The target is a CENP-V/GFA domain-containing protein from Acinetobacter, possibly just one domain of it.

Target sequence: MSLEISCSCQHNKLVLNGPVIMRFICHCLICQNVYKAPYADVVVAWKNDIVATKPQTLEFKKFRMPPAVNRGLCTQCQKPVYGYLKSYVKHDLAFIPAQNFKDPSVLPKPCLHEFYHRAVSPIEDGLPKYYGYMHSMFGLSKALIKSLHSL

Starting minibinder: QKRKEQAIEVAIDFIFIMREYARYGNEDDDDYGDDDDEDEDDKRMFREFAEALLKALSKILRA

In silico complex, binder last:
């Protein structure tokens, strides 16, 4: 089943033709700045499952030295459309703002918080919360691996 | 089988990501992420562990 995705201004329209792997909340400063929000609500999928349904008007940028997500921002509204992380093996992971999905009711619940040391406010939701870069990357990888086994 | 291969791929990718952070995370972008309080000895130990694990996982993927 294809899931419809668009940026806020509708200039970029895409579909996800594959599974949602998992969803998480990121509190890092880059996400706060890029999403213009206290945190980012992020869906993870395979980049190769994303297909534009009309010519794309977005620009990919890196906001830190490696390792860095390639973040695609709409050239019209400057909001994130999706990002990707270049794989060292074969398949790039994609990071899609949950708010870009037309039907959010099909999305899984967020399963963890990344970079929680940067949280603007506490969130008391019982989910795992990872502090610092190394613990955040370990936590995310563990959740991704667990989710892939469940699919 | 496909899901095991995907999981191993993700593990390898994130080990590489963490290794890159351990090499470069203290040198750029004062505004973003790299001001963590992690001990330099912990970072070095993690880099050595990550390199050994990546080597082992790469052998499994080629097999």
């Amino acid at each position: 089943m294809s899931l419809e995705i668009s940026c806020s201004c509708q200039h970029n329209k895409l579909v996800l033709n594959g599974p949602v792997i998992m969803r998480f909340i990121c509190h890092c400063l880059i996400c706060q700045n890029v999403y213009k929000a206290p945190y980012a609500d992020v869906v993870v999928a395979w980049k190769n499952d994303i297909v534009a349904t009309k010519p794309q008007t977005l620009e990919f940028k890196k906001f830190r030295m490696p390792p860095a997500v390639n973040r695609g921002l709409c050239t019209q509204c400057q909001k994130p459309v999706y990002g990707y992380l270049k794989s060292y093996v074969k398949h790039d992971l994609a990071f899609i703002p949950a708010q870009n999905f037309k039907d959010p009711s099909v999305l899984p619940k967020p399963c963890l918080h990344e970079f929680y040391h940067r949280a603007v406010s506490p969130i008391e939701d019982g989910l795992p919360k990872y502090y610092g870069y190394m613990h955040s990357m370990f936590g995310l990888s563990k959740a991704l691996i667990k989710s892939l086994h469940s699919l | 089988q496909k899901r095991k291969e995907q999981a191993i791929e993700v593990a390898i990718d994130f080990i590489f990501i963490m290794r890159e952070y351990a090499r470069y995370g203290n040198e750029d972008d004062d505004d973003y992420g790299d001001d963590d309080d992690e001990d330099e000895d912990d970072k070095r130990m993690f880099r050595e562990f990550a390199e050994a694990l990546l080597k082992a996982l790469s052998k499994i993927l080629r097999a």

All structures and binding effects here are predictions from scored computer models, not measurements.

The first step changes Ile60 to Lys in the binder's second helix, and predicted affinity stays about level. Neither side chain holds a steady contact with the target, so in this pose there seems little to gain or lose. The starting sequence remains the best design so far.

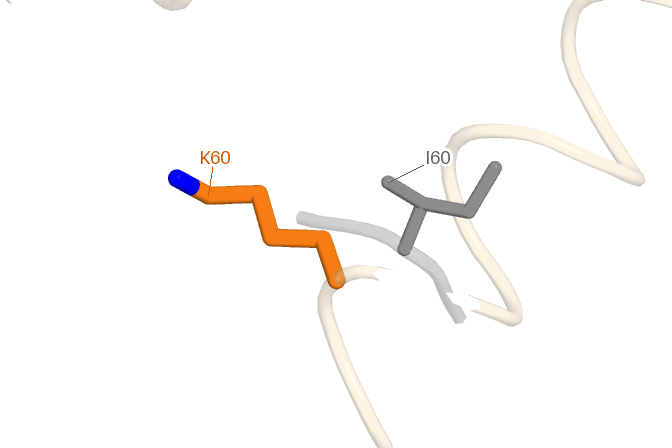
Ile60 to Lys, with the old side chain gray and the new one orange; target residues, blue in these close-ups, are too distant to appear here. Throughout, dashed lines are the polar contacts of just the one model drawn; only those that persist from model to model count as bonds in the text.

Changing Arg3 to Lys, early in the first helix, also leaves predicted binding about the same. Both residues lie against the target's Leu151 and hydrogen bond to its backbone. Either long, positively charged side chain can apparently do this job, and Arg3 stays.

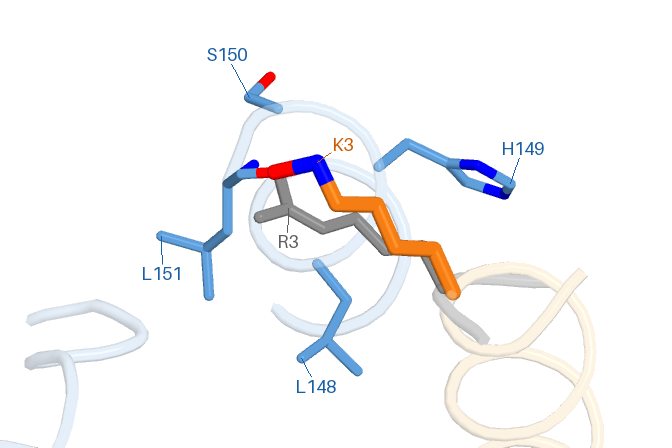
Arg3 to Lys beside target residues Leu148, His149, Ser150 and Leu151.

Tyr32 to Asn, in the loop between the binder's helices, is even with the best design so far by the score. The tyrosine only grazes the target's Leu29 and Phe63, and the asparagine makes no lasting contact. The ring was probably contributing little, and the change is dropped.

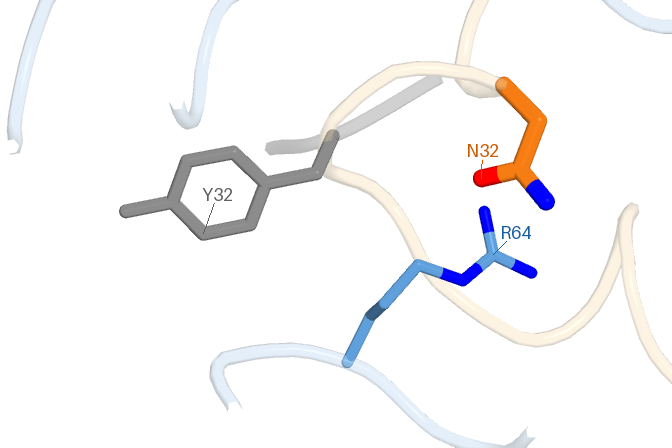
Tyr32 to Asn near the target's Arg64, with the old binder overlaid on the new pose.

In the same loop, Asp28 to Trp makes no appreciable difference to predicted affinity. A hydrogen bond to the backbone of the target's Met65 gives way to a ring resting against that residue. The binder's Tyr32 also gains contact with target Asn33 and Phe63, and its Glu38 bonds to the backbone of target Met134. These gains may simply offset the lost bond. Asp28 is retained.

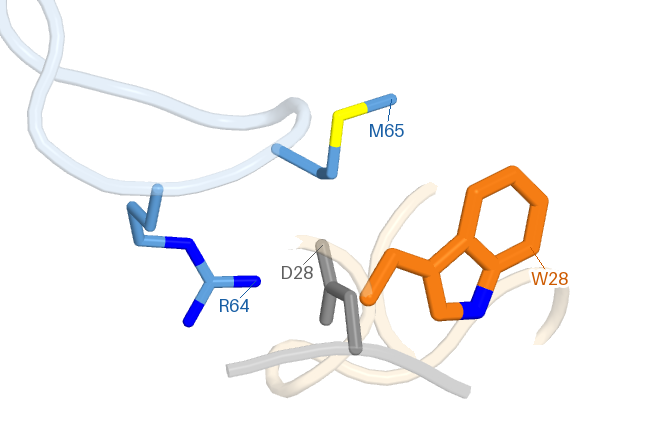
Asp28 to Trp next to the target's Arg64 and Met65.

Asp13 to Ala, in the first helix, is predicted to weaken binding. The aspartate sits against a target loop, hydrogen bonding to Ser87 and to the backbone of Tyr88 and Val89. Alanine's methyl group cannot make those bonds, and the model no longer places the binder reliably. This suggests a polar anchor, and Asp13 stays.

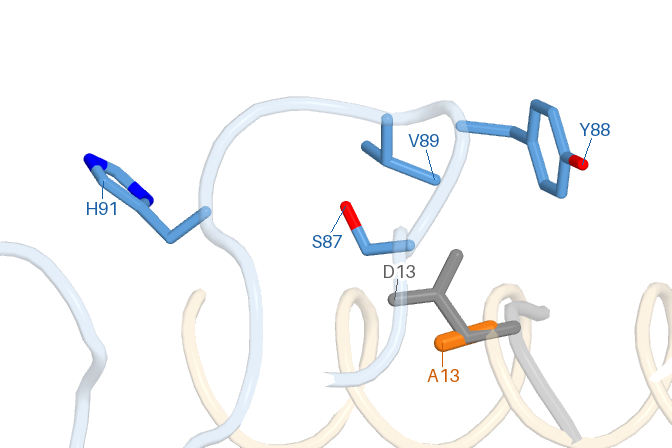
Asp13 to Ala among target residues Ser87, Tyr88, Val89 and His91.

The next step combines Glu20 to Trp, Glu38 to Met and Phe46 to Ile, and the result is inferior by the score. In the first helix, Trp20 keeps the glutamate's hydrogen bond to target Tyr88 and its contact with Pro67, but loses Pro66. In the second, Met38 newly reaches the target's Met134, which Ile46 touches just as the phenylalanine did. Such modest differences do not clearly explain the decline or single out a cause. None of the changes is kept.

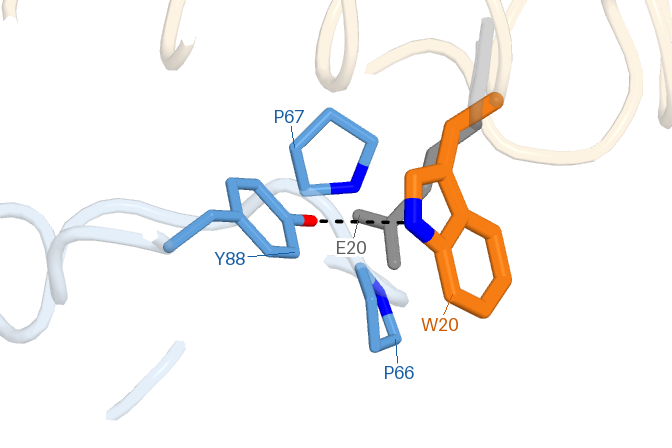
Glu20 to Trp with the target's Pro66, Pro67 and Tyr88.

With Asp13 to Phe, predicted affinity decreases sharply. No dependable pose emerges, so there are no new contacts to interpret. Like alanine, phenylalanine cannot supply side-chain hydrogen bonds to the target's Ser87 loop, and its bulk may crowd the site as well. The change is discarded.

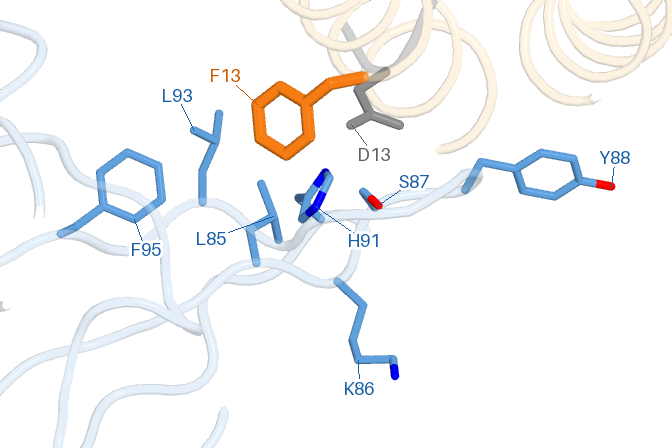
Asp13 to Phe amid target residues Leu85, Lys86, Ser87, Tyr88, His91, Leu93 and Phe95.

Ala7 to Asn, in the first helix, is predicted to weaken binding. Both residues touch the target's Ile145, but the binder's neighboring Gln6 loses contact with target Leu148. A larger, polar amide probably fits this hydrophobic helix face less comfortably than a methyl group. The starting sequence is still the best design so far.

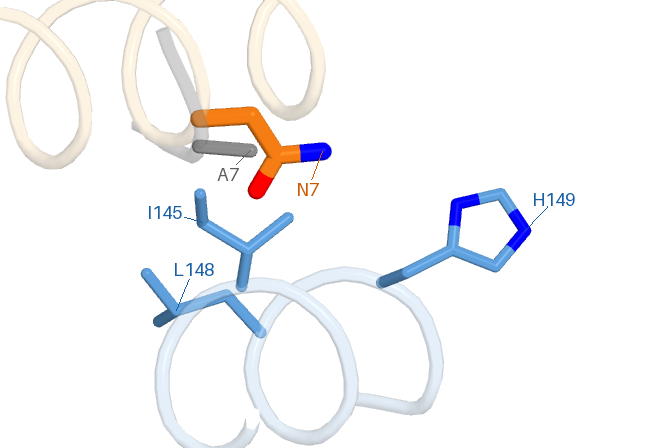
Ala7 to Asn facing the target's Ile145, Leu148 and His149.

Ala56 to Tyr, in the second helix, is predicted to strengthen binding greatly. Alanine had no steady contact, whereas tyrosine reaches Lys142 and Ile145 on a target helix. A broad ring can cover both an isoleucine and the hydrocarbon stem of a lysine, which plausibly draws the second helix into the interface.

Elsewhere, binder Leu53 gains contact with target Ile145, binder Phe49 with Met137, and binder Met18 with Tyr133. The binder's Ile17 and Tyr21 lose target Met137 and Met134, respectively. The Tyr56 variant becomes the best design so far.

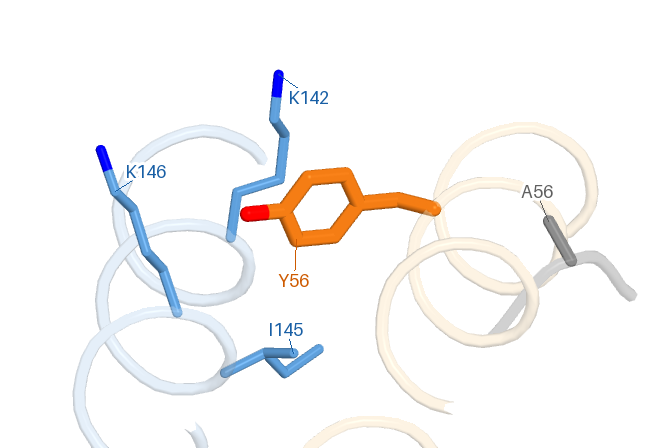
Ala56 to Tyr by the target's Lys142, Ile145 and Lys146, with the old binder overlaid on the new pose.

Ile60 to Lys is now tried with Tyr56 present, and predicted affinity decreases. In this background the isoleucine rests against the target's Ile145 and His149, while the lysine makes no stable contact and the pose shifts. The binder's Ile17 and Tyr21 pick up contacts, but its Val10, Met18 and Met45 lose target Leu148, Tyr133 and Met134, respectively. The likely lesson is that a substitution can be harmless away from the interface and costly once it removes a contact. Ile60 stays.

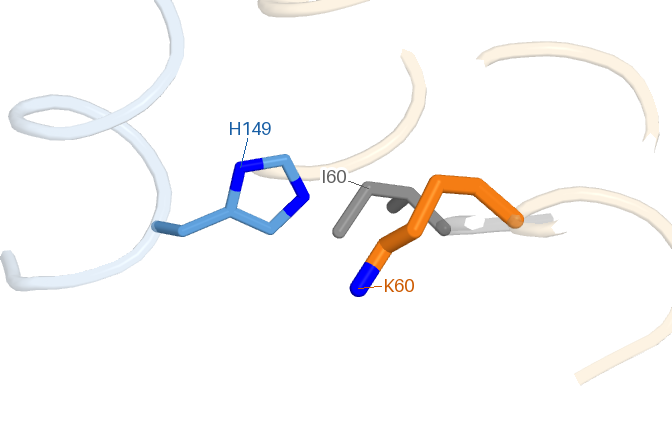
Ile60 to Lys near the target's His149, with the old binder overlaid on the new pose.

Asp31 to Ala scores about the same as the best design so far. Neither residue at this loop position engages the target consistently, so the charge seems unimportant to the interface. The change is not carried forward.

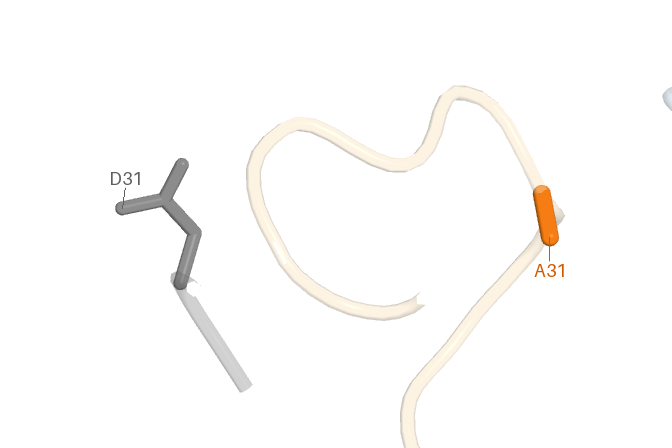
Asp31 to Ala, with the old binder overlaid on the new pose and no target residue near enough to draw.

The following step makes Glu9 to Asp, Asp13 to Thr and Phe49 to Asn together, and the combination is superior by the score. In the first helix, the shorter Asp9 preserves hydrogen bonds to target Ser87 and the backbone of Lys90 and His91. It gives up the bond to the His91 side chain and the packing against Lys90. Thr13 still bonds to target Ser87 and the Tyr88 backbone, losing the Val89 backbone bond but now nestling against Tyr88. Unlike alanine or phenylalanine, threonine offers a small polar group, which may be what this site needs.

In the second helix, Asn49 keeps contact with target Met134 and Phe138 but not Met137. Meanwhile binder Phe14 gains target Leu85 and Leu93, and binder Val10 gains Ser141 while losing Leu148. Binder Met18 and Leu53 lose target Tyr133 and Ile145, respectively. The first helix may be seating more snugly, though no single change can be credited. All three are carried into the new best design so far.

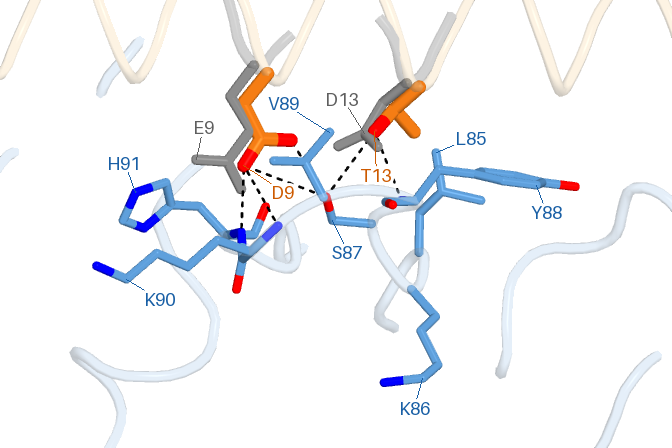
Glu9 to Asp and Asp13 to Thr along target residues Leu85 through His91.

Asp35 to Glu, Asp42 to Pro and Ile60 to Lys together leave predicted affinity essentially unchanged. Position 35 in the loop stays clear of the target, and position 42 in the second helix only brushes target Met134 either way. This time Lys60 maintains the isoleucine's contacts with target Ile145 and His149, perhaps through its hydrocarbon stem. That fits the idea that keeping the contact matters more than having isoleucine itself. The set is not adopted.

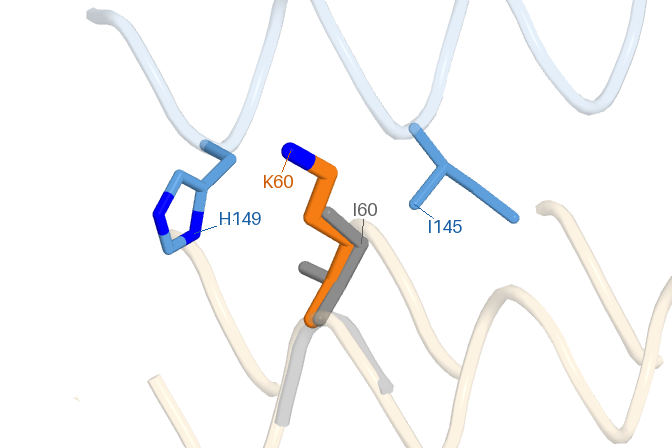
Ile60 to Lys against the target's Ile145 and His149.

Combining Ile17 to Val, Met45 to Phe and Leu57 to Tyr is predicted to weaken binding substantially. Val17 keeps target Pro67 and Met137 and adds Leu85 and Tyr133. Phe45 keeps target His135 but loses Met134. Tyr57 extends beyond target Ile145 to Phe138 and Ser141, hydrogen bonding to the serine.

The binder's Asp42 also gains contacts at target Gly132 and Tyr133, but its Asn49 loses Met134 and Phe138, and its Ala52 loses Phe138. The bigger rings may pry the middle of the second helix away, although the changes cannot be separated. Added contacts evidently need not mean a better fit, and all three are dropped.

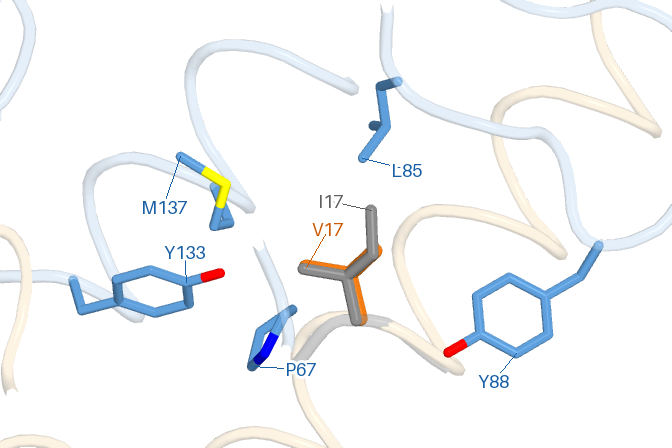
Ile17 to Val surrounded by target residues Pro67, Leu85, Tyr88, Tyr133 and Met137.

Predicted affinity falls steeply with Gln6 to Phe, Val10 to Tyr and Asn49 to Tyr. Beforehand, Gln6 meets target Trp46 and Leu148, Val10 fits against Ser141, Leu144 and Ile145, and Asn49 touches Met134 and Phe138. Afterward, the model cannot settle on a trustworthy pose. Crowding at already occupied sites is a reasonable guess, but which ring is responsible is unknown. None is kept.

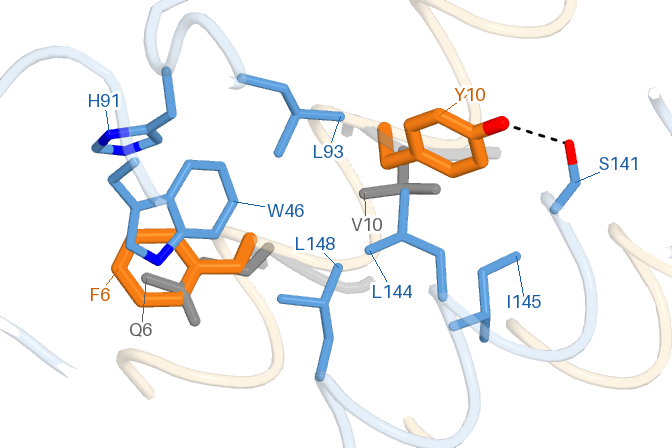
Val10 to Tyr and Gln6 to Phe near target residues Trp46, His91, Leu93, Ser141, Leu144, Ile145 and Leu148.

Gln6 to Glu on its own is neutral by the score. Glutamate has nearly the same shape and still lies against the target's Trp46 and Leu148, suggesting that reach matters more here than charge. Gln6 remains.

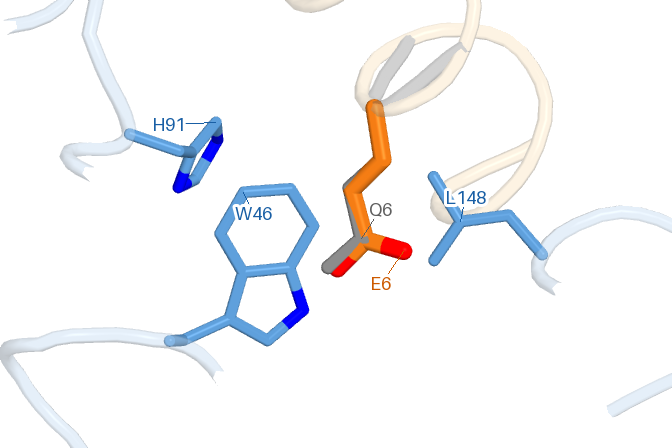
Gln6 to Glu beside the target's Trp46, His91 and Leu148.

Gln6 to Val, Ala11 to Trp and Phe16 to Tyr, all in the first helix, give a design far inferior by the score. The shorter Val6 holds on to target Trp46 but loses Leu148. Trp11 presses against target Ile145, which alanine hardly reached, and Tyr16 meets target Tyr88 as before. The binder's Ala7 loses Ile145, and its Arg3 loses target Leu148 and Leu151. A shorter residue at 6 and a bulky one at 11 may together unseat the start of the helix. These changes are set aside.

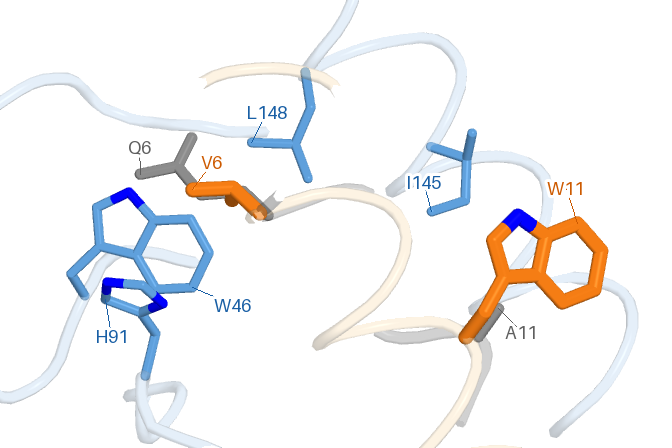
Gln6 to Val and Ala11 to Trp with target residues Trp46, His91, Ile145 and Leu148.

The best design overall carries Glu9 to Asp, Asp13 to Thr, Phe49 to Asn and Ala56 to Tyr. It is far superior to the start by the score, and its interface is predicted with confidence.

Final sequence: QKRKEQAIDVAITFIFIMREYARYGNEDDDDYGDDDDEDEDDKRMFRENAEALLKYLSKILRA

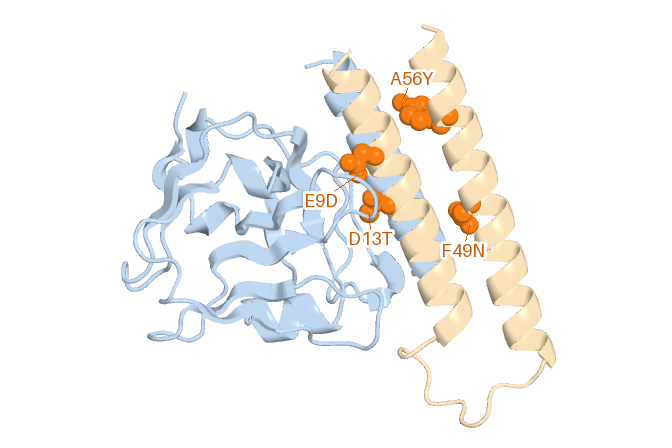
The whole final complex, with the target pale blue, the binder pale orange and side chains that differ from the start as orange spheres.

For this target, the predictions favor short polar side chains at binder positions 9 and 13, here Asp and Thr, hydrogen bonding to the target loop from Ser87 to His91. Next to them they favor a hydrophobic face, with small Ala7 and Val10 against target Ile145, and Phe14 among target Leu85, Leu93, Met137, Leu140 and Leu144. Phe14 is never varied, so its importance is inferred from contacts alone. Binder position 3 accepts Arg or Lys, and position 6 accepts Gln or Glu.

On the second helix, the clearest predicted gain comes from tyrosine at 56, covering target Lys142 and Ile145. Position 60 appears to need a side chain that stays against target Ile145 and His149, which isoleucine does more dependably than lysine. The changes tried in the binder's loop offer little.

The predictions argue against Ala or Phe at 13 and Asn at 7. Less certainly, since these changes come only in groups, they also discourage adding large rings at binder positions 6, 10, 11, 20, 45 and 57. Extra bulk looks most useful where it reaches target surface the binder has left uncovered.